Side-chain replacements in a minibinder against an abasic site processing protein

The surface covered by the binder consists of an exposed strand edge, neighbouring loops and the N-terminus of the target, the abasic site processing protein from Erysipelotrichales. The binder is a minibinder of 65 residues. All structures are computed rather than measured, as is every judgement that a change strengthens, weakens or preserves binding.

Target sequence: MCGRYFLELKALMELEKCVDYEFERELLIAKDYYPGNEVPIIVSYDNRLDLKRARWGFKTFDNKLIINARSETLLEKVMFKNEVLNHRCIIPVSGFYEWDQHKHKFKFIDEENRIMLLAGIYRVVENQIEMTIITTLANESMKQIHQRMPLIITNEQMNSWLSKDNFKSILRIKPQPIKISSGVLQVSLF

Starting binder sequence: MPGLPTLETEEDYEKFRALVRELRARGIPVIPLLDGDDDDAIAFLFYEDDGEPYFVRVKKEFLDR

Folding the sequences together gives this model.
């Protein structure tokens, strides 16, 4: 389960070059992001890229958060089908965290320290944009750590992902290689 | 602190229940997280006093009791 990512200042500067609209600076804060946080997402509006504020997690009626959706089943699940057909988005991140079975925390980044683009879906409930991150099977960079990874897309795949005619092929990709930035350790020393 | 492990035993689940009661008594919400599929476990999120998130996975078989 992908449940934590971060943005750094360098990635914020890259993001400014990718979107067609001027955006609110308070959307772009260099920090760690967690489920339930307000986060920046990229959507296609009028054939242009726009940056929106969204809450991470589909909130259920019993106060649970759906923070991930599996690429393998999205088109078959009633909960996700409409959103993957109509409300695709991109979550820009500098990297993300994942834990192995031994509670070791790992930080994953792009091999060239560039911004990463995570595929997602969103919905609007009472004027609130909610999003969930799409996951897929871990690739060779990550499968020794965890079985699942975010569905990471390339800049060249953005238009296909956001296009109503071409997004299905993106659901089946094997994400690009990523690297471990640092061997982040167990912090519970006491 | 790293997140708690996936709870595999009844004993581990009872410790988790005690932790949830303590957190709620301190006004700290414990938020169930789903991955949107029919997984056999649910992750729970809570924040420590320093703002760090912790995740615990609990098998559904322990929640249905």
């Amino acid at each position: 389960m992908c449940g934590r990512y971060f943005l750094e200042l360098k990635a914020l500067m890259e993001l400014e070059k990718c979107v067609d609209y001027e955006f609110e600076r308070e959307l772009l804060i260099a920090k760690d992001y967690y489920p339930g946080n307000e986060v920046p997402i990229i959507v296609s509006y009028d054939n242009r890229l726009d940056l929106k504020r969204a809450r991470w997690g589909f909130k259920t009626f019993d106060n649970k958060l759906i923070i991930n959706a599996r690429s393998e089943t999205l088109l078959e699940k009633v909960m996700f089908k409409n959103e993957v057909l109509n409300h695709r988005c991109i979550i820009p991140v500098s990297g993300f965290y994942e834990w192995d079975q031994h509670k070791h925390k790992f930080k994953f980044i792009d091999e060239e320290n560039r911004i990463m683009l995570l595929a997602g879906i969103y919905r609007v409930v009472e004027n609130q944009i909610e999003m969930t991150i799409i996951t897929t099977l871990a690739n060779e960079s990550m499968k020794q750590i965890h079985q699942r990874m975010p569905l990471i897309i390339t800049n060249e795949q953005m238009n296909s992902w956001l296009s109503k005619d071409n997004f299905k092929s993106i659901l089946r990709i094997k994400p690009q290689p990523i690297k471990i930035s640092s061997g982040v350790l167990q912090v519970s020393l006491f | 602190m790293p997140g708690l492990p996936t709870l595999e035993t009844e004993e581990d689940y009872e410790k988790f229940r005690a932790l949830v009661r303590e957190l709620r008594a301190r006004g700290i919400p414990v938020i169930p997280l789903l991955d949107g599929d029919d997984d056999d476990a649910i992750a729970f999120l809570f924040y420590e006093d320093d703002g760090e998130p912790y995740f615990v996975r609990v098998k559904k078989e322990f929640l249905d009791r």

Each variant is made from the current lead and compared with it, beginning with the starting binder. Replacements always refer to binder positions.

Variant 1. With L45N and E52L, binding is expected to stay level with the current lead. Binder Leu45 packs against target Pro35, which the polar Asn45 only grazes, and Leu52 cannot keep the salt bridge from Glu52 to target Arg4. Contacts appear elsewhere, including binder Leu19 against target Phe190, and may offset these losses. Neither replacement is kept.

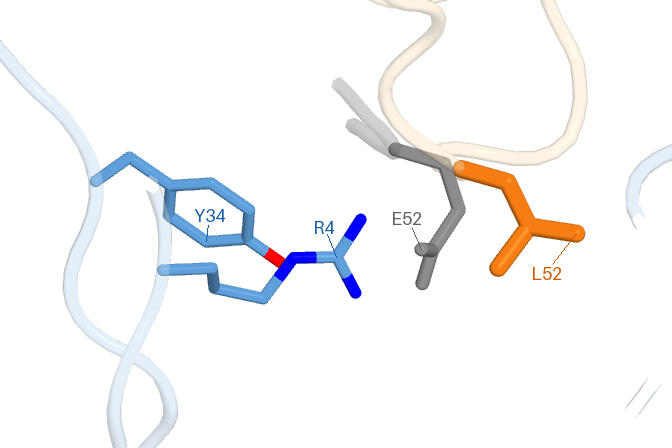
E52L is shown with target Arg4 and Tyr34; in the close-ups, the old side chain is gray, the new one orange and target residues blue. These views use one predicted model apiece and draw its polar contacts as dashes; the text follows the consensus of the predictions, so the two can differ.

Variant 2. The predicted affinity of the D37E variant is maintained. Binder Asp37 forms a salt bridge with target Arg70 and a hydrogen bond with Thr73. The longer Glu37 keeps that hydrogen bond and still lies against Arg70, but pairs its charge with target Lys77, while binder Gly36 loses its backbone bond to target Asn68. Exchanging one basic partner for another appears roughly neutral, and Asp37 stays.

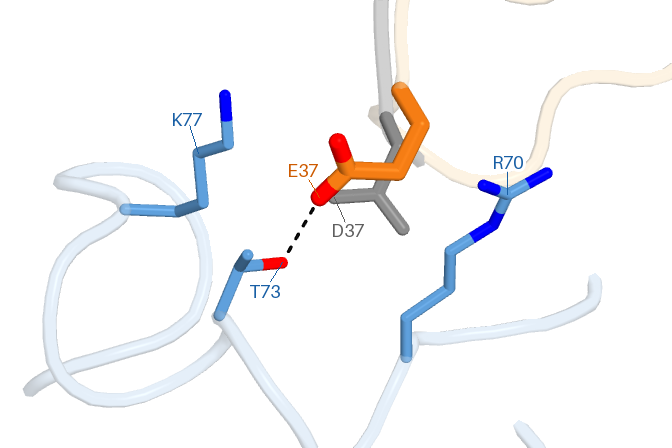
D37E is shown with target Arg70, Thr73 and Lys77.

Variant 3. For E52Y with P53A, the prediction is likely no change. The replacements remove the acid that pairs with target Arg4 and the proline ring that rests on target Arg4 and Tyr34. The variant cannot be placed reliably, so its new contacts are unknown and cannot explain the result. The lead is unchanged.

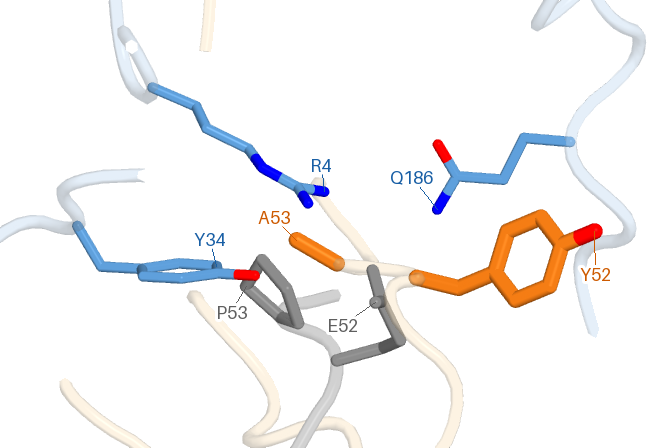
P53A and E52Y are shown with target Arg4, Tyr34 and Gln186.

Variant 4. Once G3Q, P5T, L33M and E52Q are combined, binding is expected to decrease. In the lead, binder Gly3 skims target Trp99 and Lys103, Pro5 rests on target Lys103, and Glu52 pairs with target Arg4. Binder Leu33 sits in the second strand, against target Met1, Pro35, Leu65 and Ile67. The flexible methionine may fit this nonpolar patch less well, but the pose is uncertain and no single replacement can be blamed. The set is discarded.

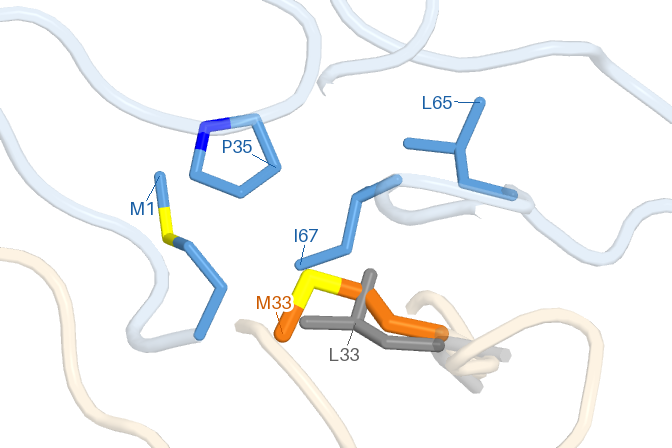
L33M is shown with target Met1, Pro35, Leu65 and Ile67.

Variant 5. The L33R variant's predicted affinity decreases. Here the leucine facing target Met1, Pro35, Leu65 and Ile67 is changed alone. No dependable pose emerges, but a long, charged side chain is plausibly a poor match for a patch that offers it no counter-charge. Leu33 is retained.

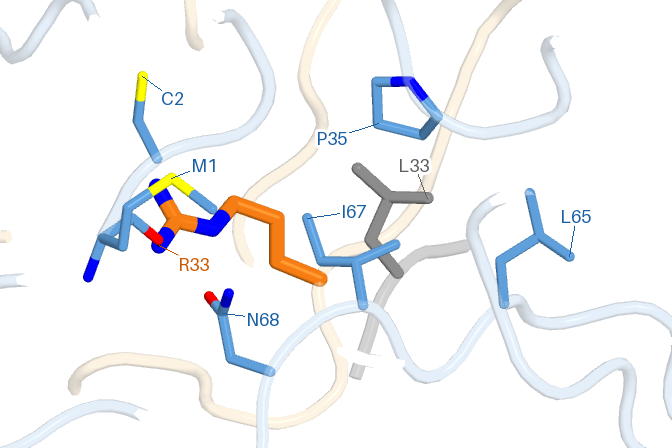
L33R is shown with target Met1, Cys2, Pro35, Leu65, Ile67 and Asn68.

Variant 6. G36W with D37Q likely means worse binding. Both lie in the loop after the binder's second strand, where Gly36 bonds backbone to backbone with target Asn68 and Asp37 pairs with target Arg70. Tryptophan may be too bulky for so close an approach, and glutamine lacks the negative charge. With the placement unresolved, either or both could be responsible, and neither is adopted.

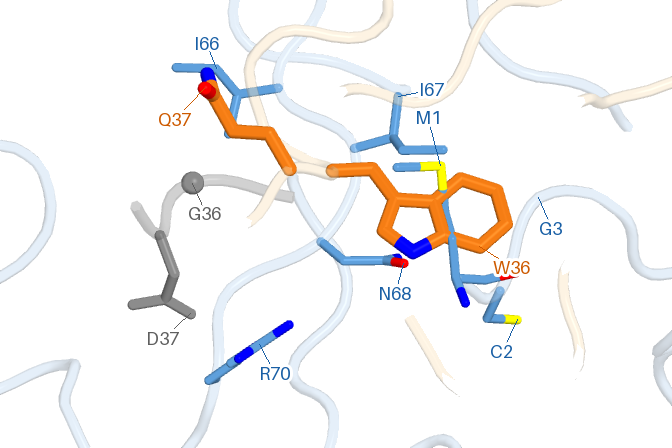
G36W and D37Q are shown superimposed on the lead's pose, with target residues including Ile67, Asn68 and Arg70.

Variant 7. With G3A, binding is expected to match the current lead. Binder Gly3, in the N-terminal loop, makes only glancing contact with target Trp99 and Lys103. An added methyl group may be too little to matter, although the model does not settle on a pose that would show this. Gly3 stays.

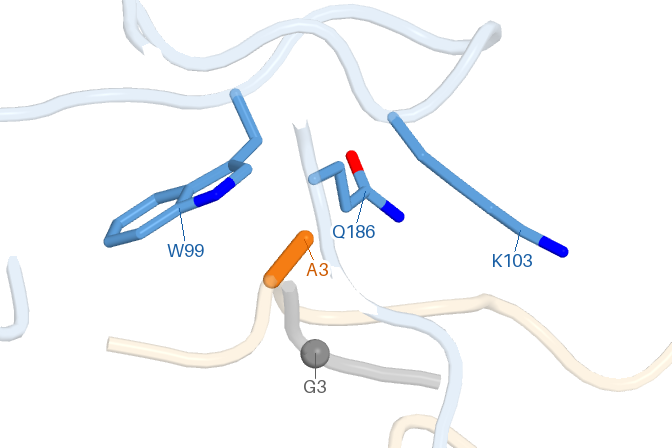
G3A is shown with target Trp99, Lys103 and Gln186.

Variant 8. The predicted affinity of the D35I, D37A variant falls. Both binder aspartates form salt bridges with target Arg70, and Asp37 also hydrogen-bonds to target Thr73. Nonpolar side chains can do neither, so loss of charge complementarity is a reasonable inference, though there is no reliable pose to confirm it. Both aspartates are retained.

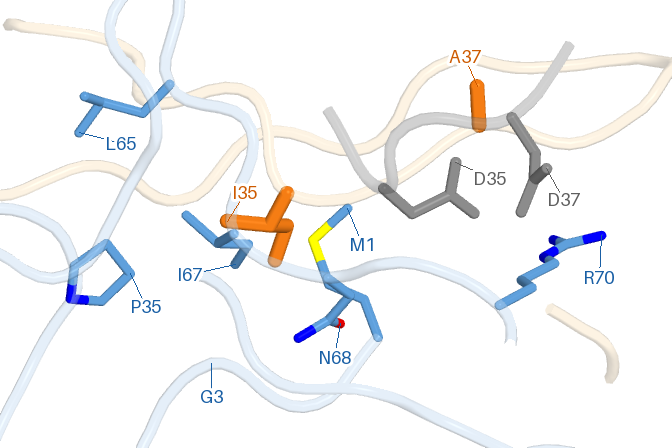
D35I and D37A are shown superimposed on the lead's pose, with target residues including Ile67, Asn68 and Arg70.

Variant 9. P53K likely leaves binding unchanged. Binder Pro53, in the fourth strand, touches target Arg4 and Tyr34, whereas Lys53 keeps only Tyr34. Binder Leu45 and Tyr47 also lose their packing on target Pro35 and Tyr34, respectively. This edge of the interface seems tolerant, and the replacement is not carried forward.

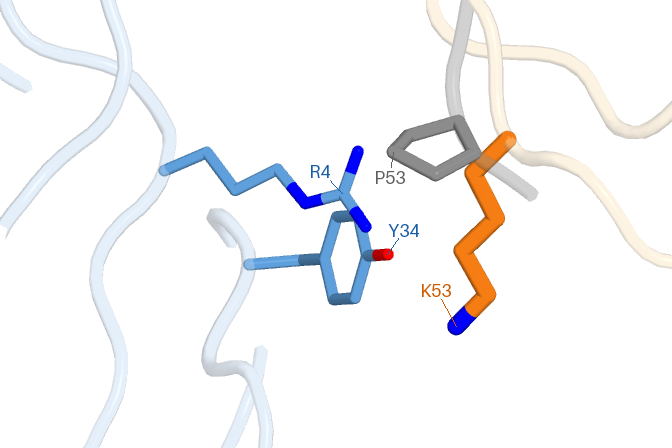
P53K is shown with target Arg4 and Tyr34.

Variant 10. Once L34P and G36E are introduced, binding is expected to weaken. Binder Leu34 packs against target Lys64 and Ile66, and its backbone hydrogen-bonds to that of target Leu65 and Ile67, joining the two strands. Proline has no amide hydrogen to donate and probably disrupts this pairing. Glu36 also changes the residue bonded to target Asn68, and the uncertain pose leaves the two effects unseparated. The lead stands.

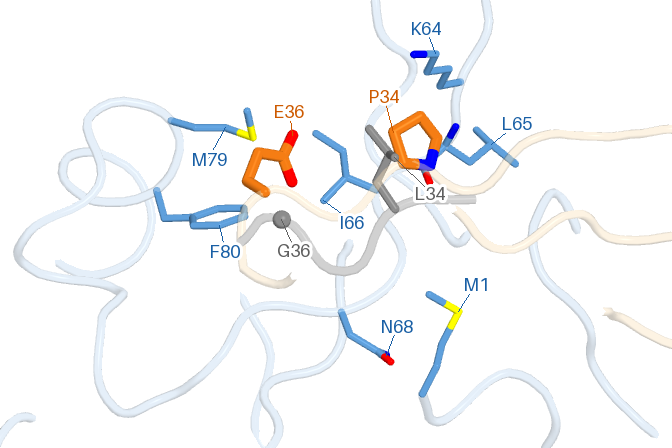
L34P and G36E are shown superimposed on the lead's pose, with target residues including Lys64, Leu65, Ile66 and Asn68.

Variant 11. The G3E variant's predicted affinity increases greatly. Where glycine only brushes target Trp99, Glu3 packs against it, and the binder shifts position. Binder Tyr47 gives up packing on target Tyr34 for hydrogen bonds to target Asn37 and the Pro35 backbone, and binder Asp37 packs against target Lys77. The contacts of binder Pro5 with target Lys103 and binder Glu52 with target Arg4 are lost. Since alanine gives no such gain, glutamate's reach probably matters, and its charge may suit the basic surroundings. This variant becomes the current lead.

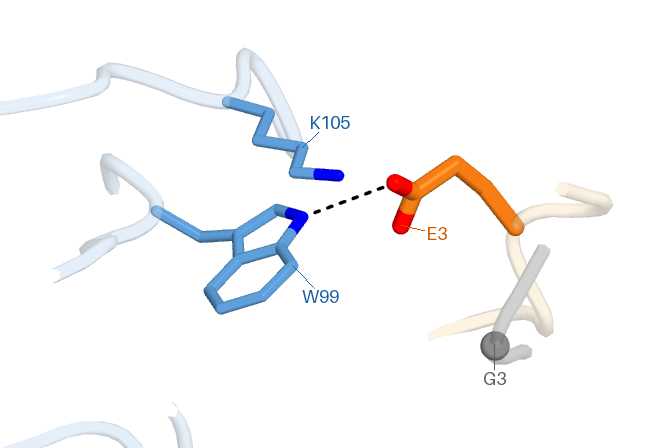
G3E is shown with target Trp99 and Lys105, with the preceding binder superimposed on the variant's pose.

Variant 12. For L4F, P5E, D49P and Y54R together, the prediction is likely better binding. Binder Leu4 has no stable partner, whereas Phe4 sets its ring against target Trp99. The new residues at positions 5, 49 and 54 make no lasting contact. The pose shifts again, and binder Glu3 gains packing on target Arg4 and a salt bridge with Lys105. Binder Asp35 trades target Arg70 for a hydrogen bond to Asn68, and binder Asp37 leaves target Lys77. Aromatic packing may contribute, but no replacement is tested alone. All four enter the lead.

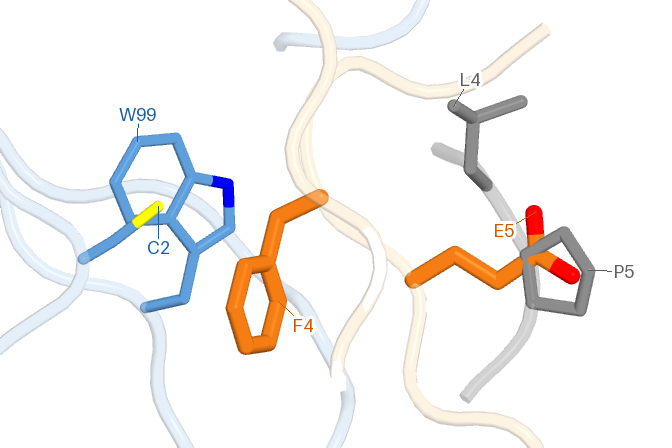
L4F and P5E are shown with target Cys2 and Trp99, with the preceding binder superimposed on the variant's pose.

Variant 13. With G36A and L45F, binding is expected to increase. Binder Ala36 keeps glycine's backbone hydrogen bond to target Asn68, loses the one to Arg70, and packs against Asn68, Ala69 and Arg70. In the third strand, Phe45 contacts target Tyr34, whereas leucine lay against Pro35. Binder Glu5 now hydrogen-bonds to target Ser188 and packs on it and Phe190, while binder Asp37 loses a backbone bond to target Arg70. A snug methyl group and a new aromatic contact could each help, and both replacements are carried forward.

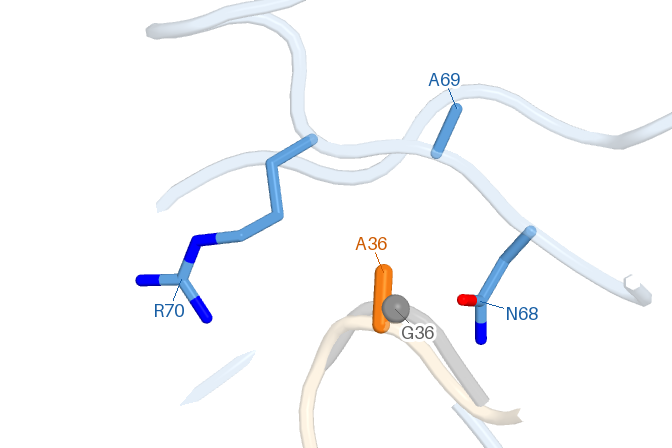
G36A is shown with target Asn68, Ala69 and Arg70.

Variant 14. The predicted affinity of the E3R, D12Y, L33F, F55Y variant drops sharply. In the current lead, binder Glu3 packs on target Trp99 and forms salt bridges with Arg4 and Lys105. Arg3 loses all of these and contacts target His146 instead. Binder Tyr12 only grazes target Phe190, on which Asp12 packs, while binder Phe33 keeps leucine's partners. Binder Tyr55 gains a hydrogen bond to the target Gly3 backbone but loses the packing of Phe55 on target Pro35, and binder Tyr47 lets go of target Asn37. Charge reversal beside two basic residues is the likeliest cause, though it is not isolated. The set is discarded.

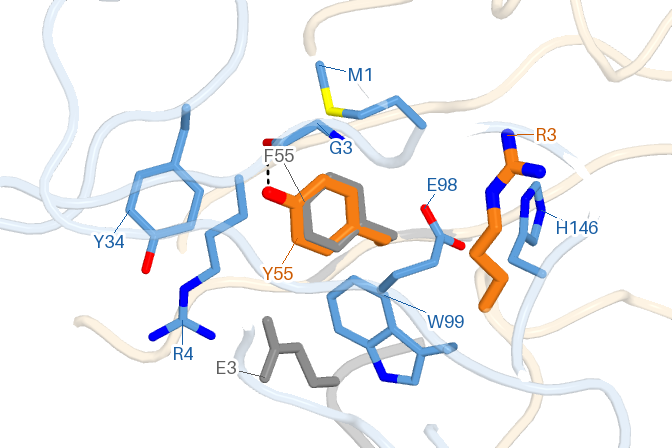
E3R and F55Y are shown with target residues including Gly3, Arg4, Tyr34, Trp99 and His146, with the lead superimposed on the variant's pose.

Variant 15. D12E likely makes no difference to binding. Binder Asp12, in the first helix, packs on target Phe190, whereas the longer Glu12 has no persistent partner. That contact therefore appears to contribute little. Asp12 stays.

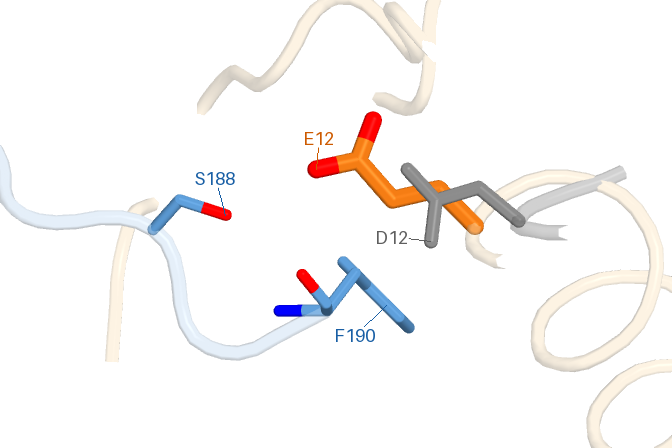
D12E is shown with target Ser188 and Phe190.

Variant 16. Once E5F and F55I are combined, binding is expected to decline. Binder Phe5 packs on target Leu189, giving up glutamate's hydrogen bond to Ser188 and its contact with Phe190. Binder Ile55 touches target Met1 in place of Gly3, Tyr34 and Pro35, a surface that a flat ring may cover better than a branched side chain. The bond from binder Tyr47 to target Asn37 also disappears. The replacements cannot be assessed separately, and neither is kept.

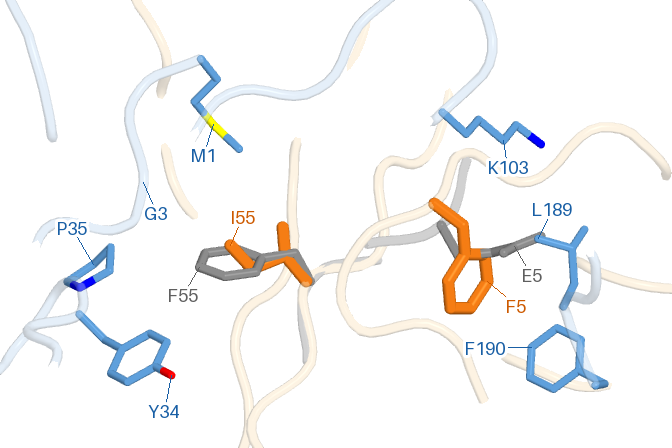
E5F and F55I are shown with target residues including Met1, Gly3, Tyr34, Pro35, Leu189 and Phe190.

Variant 17. The F62L variant's predicted affinity is maintained. Position 62 lies in the binder's second helix, and neither side chain engages the target steadily. Binder Glu5 loses its contacts with target Ser188, and binder Leu7 its packing on target Phe190, at no evident cost. The lead is unchanged.

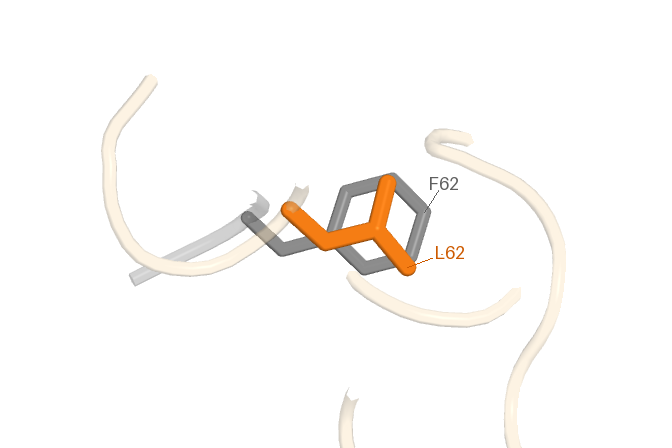
F62L is shown, with no target residue near enough to be drawn.

The best design overall is variant 13, which carries G3E, L4F, P5E, G36A, L45F, D49P and Y54R. It is predicted to bind far better than the starting binder, and its interface is modelled with confidence.

Final binder sequence: MPEFETLETEEDYEKFRALVRELRARGIPVIPLLDADDDDAIAFFFYEPDGEPRFVRVKKEFLDR

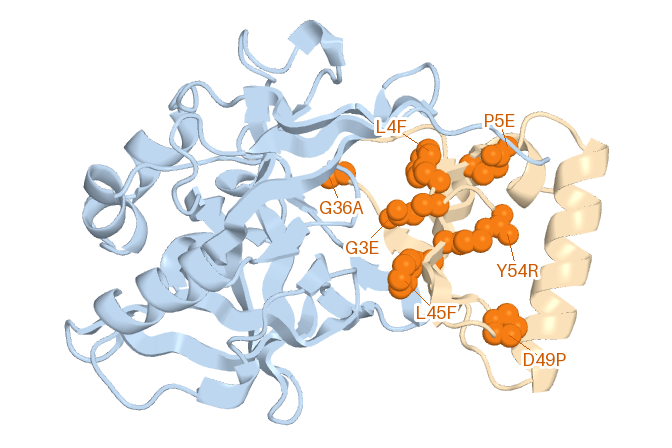
The final complex is shown with the target in pale blue, the binder in pale orange and the side chains that differ from the start as orange spheres.

Against this target, the predictions favor a binder strand whose backbone at Pro32 and Leu34 pairs with target Leu65 and Ile67, with a nonpolar side chain such as leucine at position 33. In the following loop, they favor a small residue at 36 against target Asn68 to Arg70, flanked by acids. In the final model, binder Asp35 bonds to target Asn68, and binder Asp37 pairs with target Arg70 and Arg148.

The clearest single predicted gain comes from glutamate at binder position 3, which ends up against target Trp99, Arg4 and Lys105. With less certain individual credit, the predictions also favor phenylalanine at binder position 4 against target Trp99 and at 45 and 55 against target Tyr34, together with binder Tyr47 bonded to target Asn37. Binder positions 12, 52, 53 and 62 tolerate at least some change.

The predictions disfavor arginine at position 33. From combined replacements only, they also argue against a positive charge at 3, proline at 34, large side chains at 36, removal of the acids at 35 and 37, and loss of the ring at 55.